User: The target is FAD assembly factor SdhE.

Target sequence: MQDRETRIKQLRYRAWRRGFREHDFLMGTFADQHLATASEADLGAFEALLDQADWDVYYWIVGQVPVPDRFQSPVMDRLQALSFTVETIRQTS

Starting minibinder: SKEEKIKEYLKAAKKAKRQAKQLIEITKNDPELNKLARKMLMFARKAERYAKEENVEIAEFLYNVLKLANIMMLKEAEKDPKLKKKIEKIFSQ

Predicted starting complex, target first:
């Protein structure tokens, strides 16, 4: 079992390489800001999202598709709020 | 204190939830404002839940997201002064 610091470094690496700019930014920014202090449950929830099809996850985060019950989590709630904040700042600048 | 912050965030979340429901009703004919009002309701419900769970960090984050949403609601309403006045009345209650 790899240690926590190595796991977090790998999750951050994966988060920044989703394949399109908006998703890279949301997942990567979340990872850089929150994973170091995340609970084990939150690390697992984030990893499960990285394992999903990227466009499905992105549409859940931006609110175009309802989030499946199994992916409801504090991680998803924070990602949705981050997405809203980023969009609102972009629109008001 | 943590307890005082939780009480403040819970009160604010309940108020935001009530206001968002009213905003959804008065914006039915404005798709952009209606979408924003629905997002406010979603965030308010989550803020209430996390405040009840005593998760100060997420509750505080969502409280600040709701304040941003209020600002964006008024900015988007500038195109329709009569609707903007109705929105302002809701926010003052």

All structures and outcomes here are computed, not measured.

The first step is E to Y at position 57, where the binder's glutamate forms a salt bridge with target R78. How does this alter the interaction?

Expert: The predicted interaction is diminished, and no reliable pose emerges. Tyrosine probably cannot replace the charge pairing.

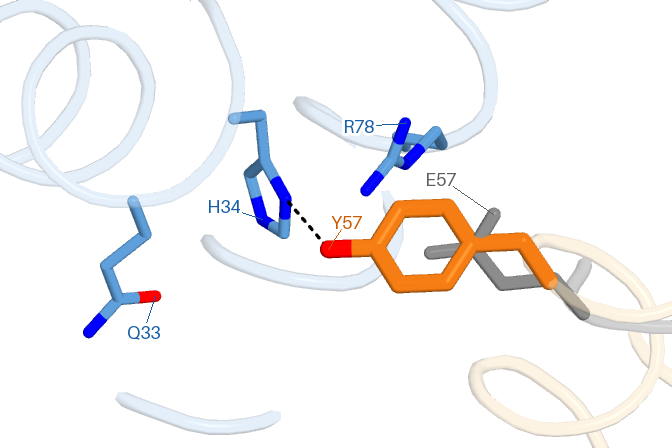
E to Y at position 57, with the old side chain gray, the new one orange, and target Q33, H34 and R78 blue. Each close-up shows one of several predicted models, with close polar atoms joined by dashes; the text goes by what most predictions agree on, which may be fewer bonds.

User: Binder Y50 rests against target P74 and D77, hydrogen bonding to the latter, while binder V65 touches target F84. Is Y to F at position 50 with V to A at position 65 a help, a hindrance or neither?

Expert: A predicted hindrance, with the binder's placement uncertain. Either the missing hydroxyl or the smaller side chain at 65 could be responsible.

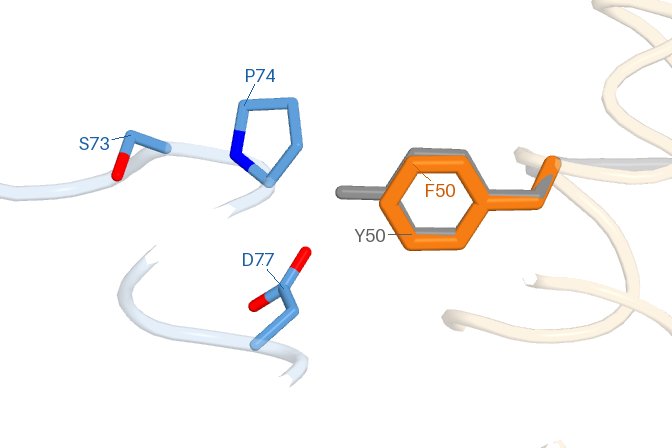
Y to F at position 50, overlaid on the earlier pose, with target S73, P74 and D77.

User: Binder F43 lies against target Q80, A81 and F84. True or false: F to H at position 43 with Y to H at position 50 binds less well than the parent, the best design so far.

Expert: True, it is predicted to bind less well. Its contacts are unresolved. Smaller, more polar rings may pack poorly, though the two effects cannot be separated.

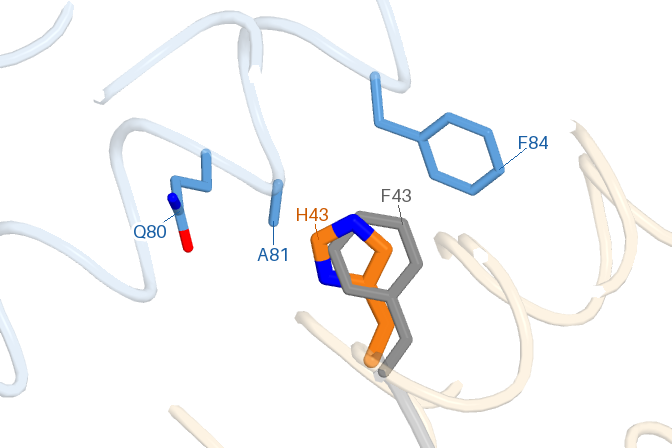
F to H at position 43, with target Q80, A81 and F84.

User: Binder N64 has no consistent target contact, and binder E76 grazes target Q91. Does N to K at position 64 with E to Q at position 76 improve on the parent?

Expert: Yes, predicted binding improves, and both substitutions carry forward. K64 still lacks a steady partner and Q76 still grazes target Q91, so the contacts don't explain the gain.

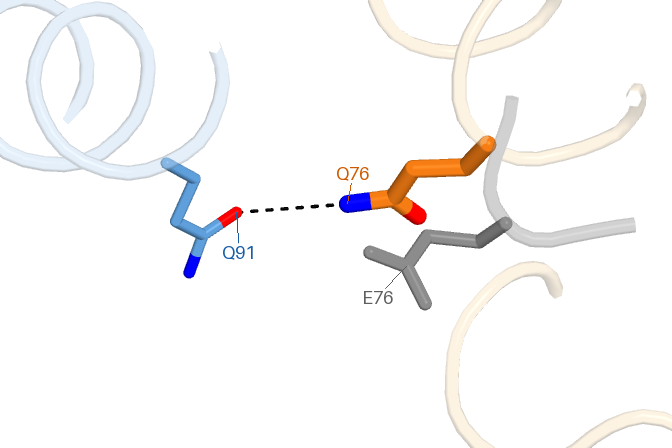
E to Q at position 76, with target Q91.

User: Binder K46 lies along target D77, forms a salt bridge with it and hydrogen bonds to target Q80. Will the target be bound less tightly after K to N at position 46?

Expert: Yes, less tightly in the prediction, with no dependable pose. Asparagine is short and neutral, so it likely misses the lysine's partners.

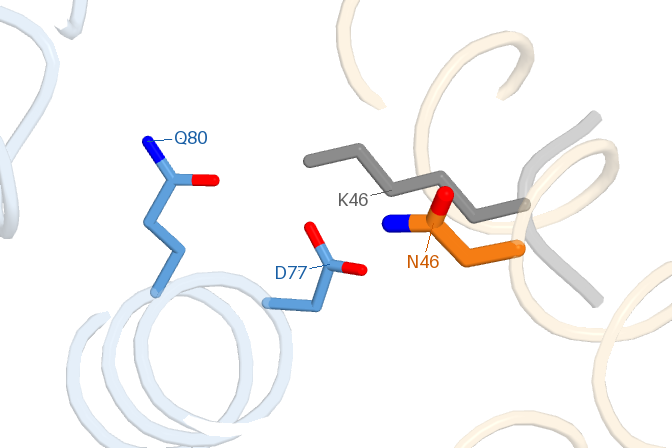
K to N at position 46, with target D77 and Q80.

User: Binder L36 and K39 both touch target F84. State how L to Y at position 36 with K to M at position 39 alters the interaction.

Expert: The modelled interaction is diminished, and the new contacts are unclear. Tyrosine's bulk or the lost charge might matter, but neither is isolated.

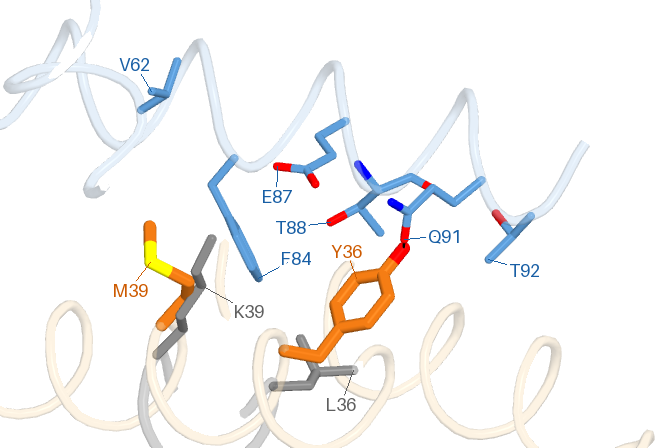
L to Y at position 36 and K to M at position 39, with target residues including V62, F84 and E87.

User: What is your verdict on Y to A at position 50, which removes the ring beside target P74 and D77?

Expert: A large predicted hindrance. No convincing pose remains, plausibly because alanine supplies neither the ring's packing nor its hydrogen bond.

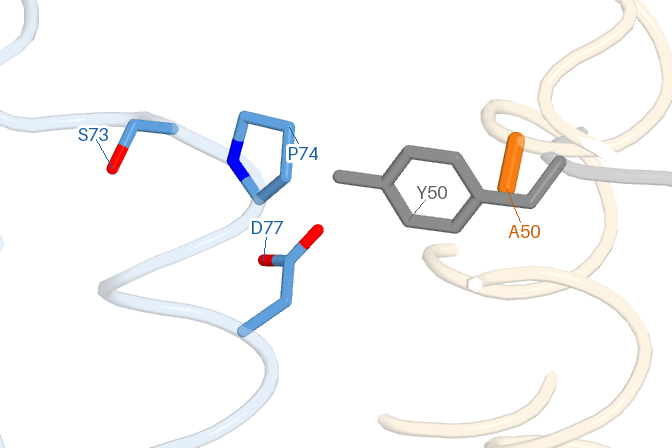
Y to A at position 50, with target S73, P74 and D77.

User: True or false: with Y to V at position 50, replacing that same tyrosine, the binder falls short of the parent.

Expert: True, it is expected to bind less well. The pose is uncertain, but valine seems too short and cannot hydrogen bond to target D77.

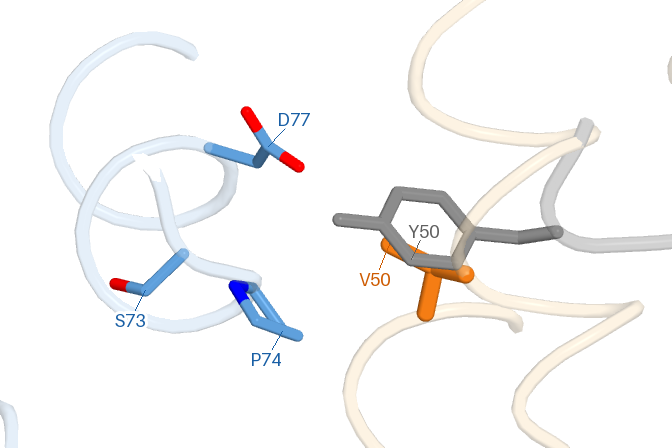
Y to V at position 50, with target S73, P74 and D77.

User: Does V to A at position 65 alone, trimming the side chain against target F84, improve binding?

Expert: No, predicted binding is on a par, so the parent stays. Alanine only brushes target F84 and T85. This tolerance suggests that losing the binder's Y50 hydroxyl is what hurts in the second step, although that parent differs.

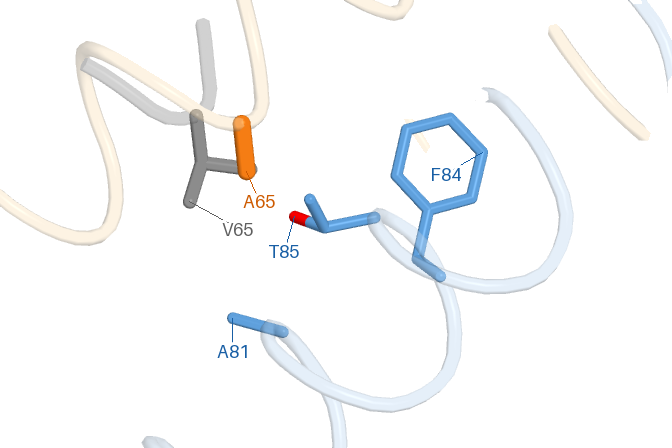
V to A at position 65, with target A81, F84 and T85.

User: Binder K75 leans on target T92. Is the target held less tightly after K to L at position 75?

Expert: No, about equally tightly by prediction, and the parent keeps lysine. Leucine hardly reaches target T92, so that contact appears to matter little.

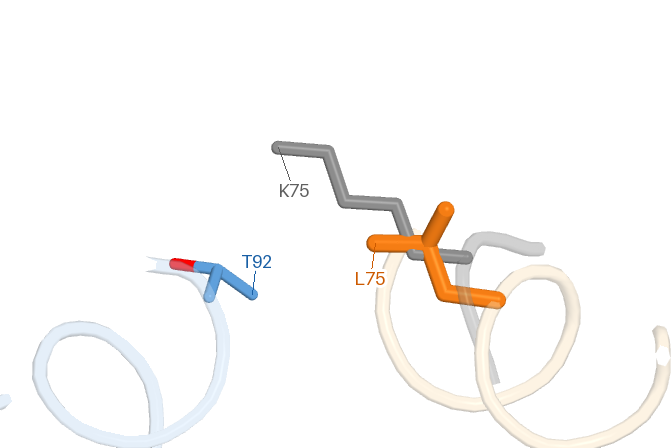
K to L at position 75, with target T92.

User: Binder K39 touches target F84, and binder Q76 skims target Q91. How does K to R at position 39 with Q to K at position 76 alter the interaction?

Expert: It leaves the computed interaction essentially unaltered, and neither is kept. R39 retains the packing and adds a salt bridge to target E87, while K76 hydrogen bonds to target Q91. Such polar contacts may only repay the cost of shedding water.

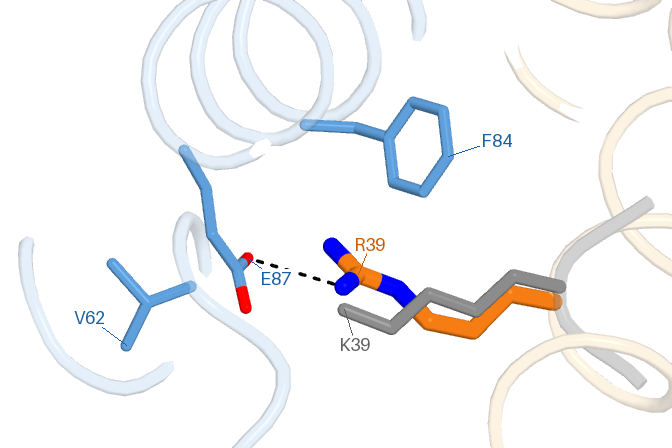
K to R at position 39, with target V62, F84 and E87.

User: Help, hindrance or neither: F to I at position 43, replacing the ring against target Q80, A81 and F84?

Expert: A large hindrance, as modelled, leaving no trustworthy pose. Branched isoleucine probably cannot cover this stretch of target helix as a flat ring does.

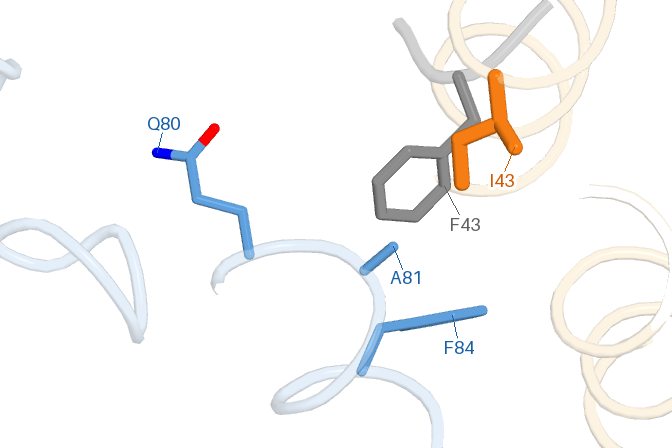
F to I at position 43, with target Q80, A81 and F84.

User: Binder M72 contacts target T88, Q91 and T92. True or false: M to L at position 72 weakens binding.

Expert: False; it is predicted to bind better and becomes the parent. Leucine touches the same residues, and binder K75 gains a hydrogen bond to the backbone of target Q91. Being less flexible, leucine may settle there at lower cost.

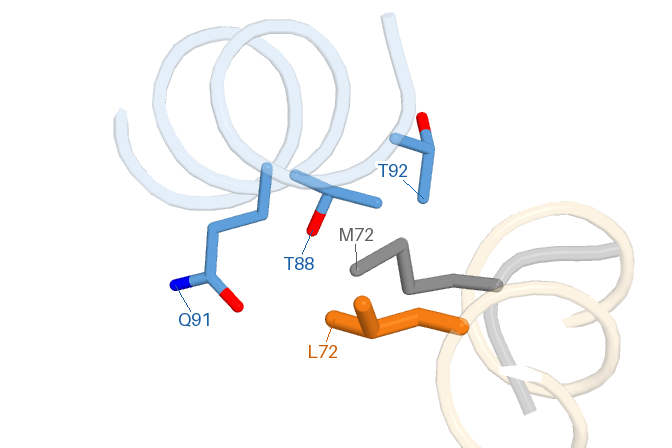
M to L at position 72, with target T88, Q91 and T92.

User: On this parent, does Y to V at position 50, where tyrosine meets target P74 and D77, improve binding?

Expert: No, predicted binding declines sharply. The binder again cannot be placed reliably, suggesting that it still depends on the tyrosine's ring and hydroxyl.

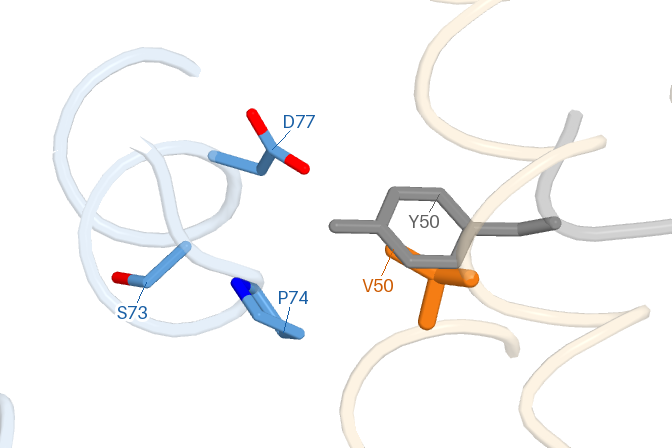
Y to V at position 50, with target S73, P74 and D77.

User: Binder F61 sits against target A81. Will the target be bound less tightly after F to E at position 61?

Expert: No, far more tightly by prediction, making this the parent. E61 forms a salt bridge with target R78, already paired with binder E57, and this charge match likely drives the gain. Elsewhere, binder K39 gains a hydrogen bond to the backbone of target V62, and binder V65 now meets target A81. Binder L72 leaves target T92, and binder K75 loses its bond to target Q91.

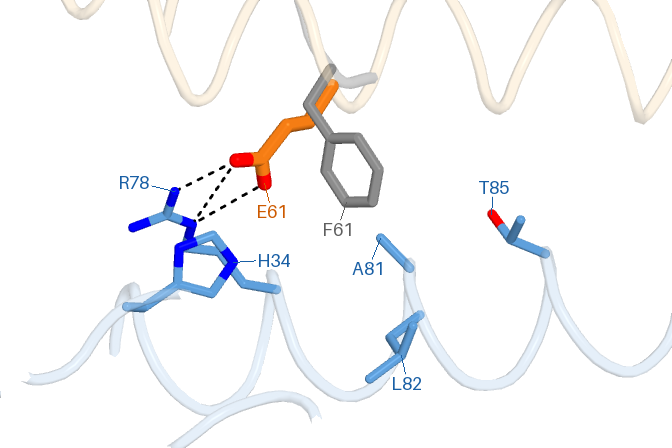
F to E at position 61, with target residues including H34, R78 and A81.

User: What is your verdict on Y to I at position 50 with E to Q at position 61? The tyrosine contacts target P74 and D77, and the glutamate pairs with target R78.

Expert: A large predicted hindrance, so the parent stands. I50 scarcely reaches target D77, and Q61 lies against target R78 and A81 without a salt bridge. Both losses plausibly contribute, and binder K39 also loses its bond to target V62. New contacts from binder I58 to target P74, and from binder L72 and K75 to target T92, do not compensate.

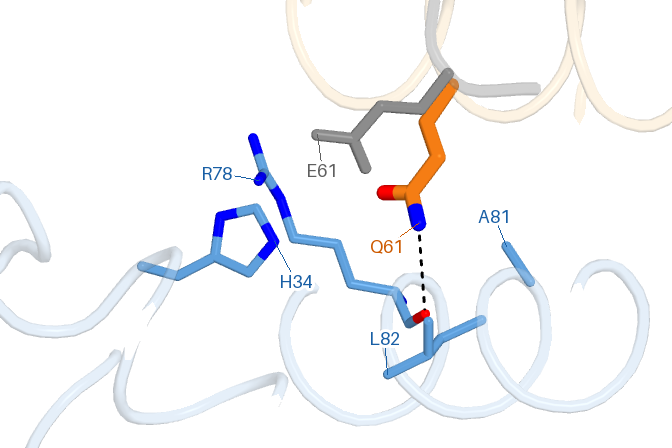
E to Q at position 61, with target H34, R78, A81 and L82.

User: Which design is best overall, and what does this target want from a binder?

Expert: The best carries E61, K64, L72 and Q76, and is predicted to bind far better than the start, with a confidently modelled interface.

Its sequence: SKEEKIKEYLKAAKKAKRQAKQLIEITKNDPELNKLARKMLMFARKAERYAKEENVEIAEELYKVLKLANILMLKQAEKDPKLKKKIEKIFSQ

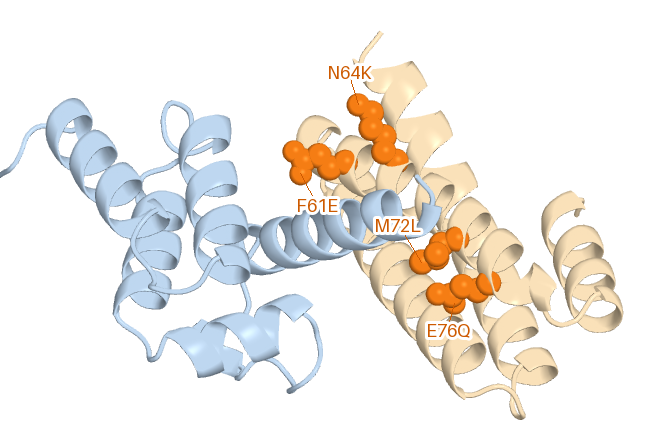
The final complex, with the target pale blue, the binder pale orange and the substituted side chains as orange spheres.

The predictions favor matching the target's adjacent charges: binder K46 and R49 against target D77, and glutamates at binder positions 57 and 61 against target R78. They also favor tyrosine at binder position 50, with its ring on target P74 and its hydrogen bond to target D77, and phenylalanine at 43 across target Q80, A81 and F84.

Binder L36, K39, A69 and L72 surround target F84, with leucine preferred to methionine at 72. Binder positions 65 and 75 tolerate the substitutions tried. The predictions disfavor replacing the binder's rings at 43 and 50 or removing its charges at 46 and 57, and probably 61, while extra polar contacts near target E87 and Q91 bring no evident benefit.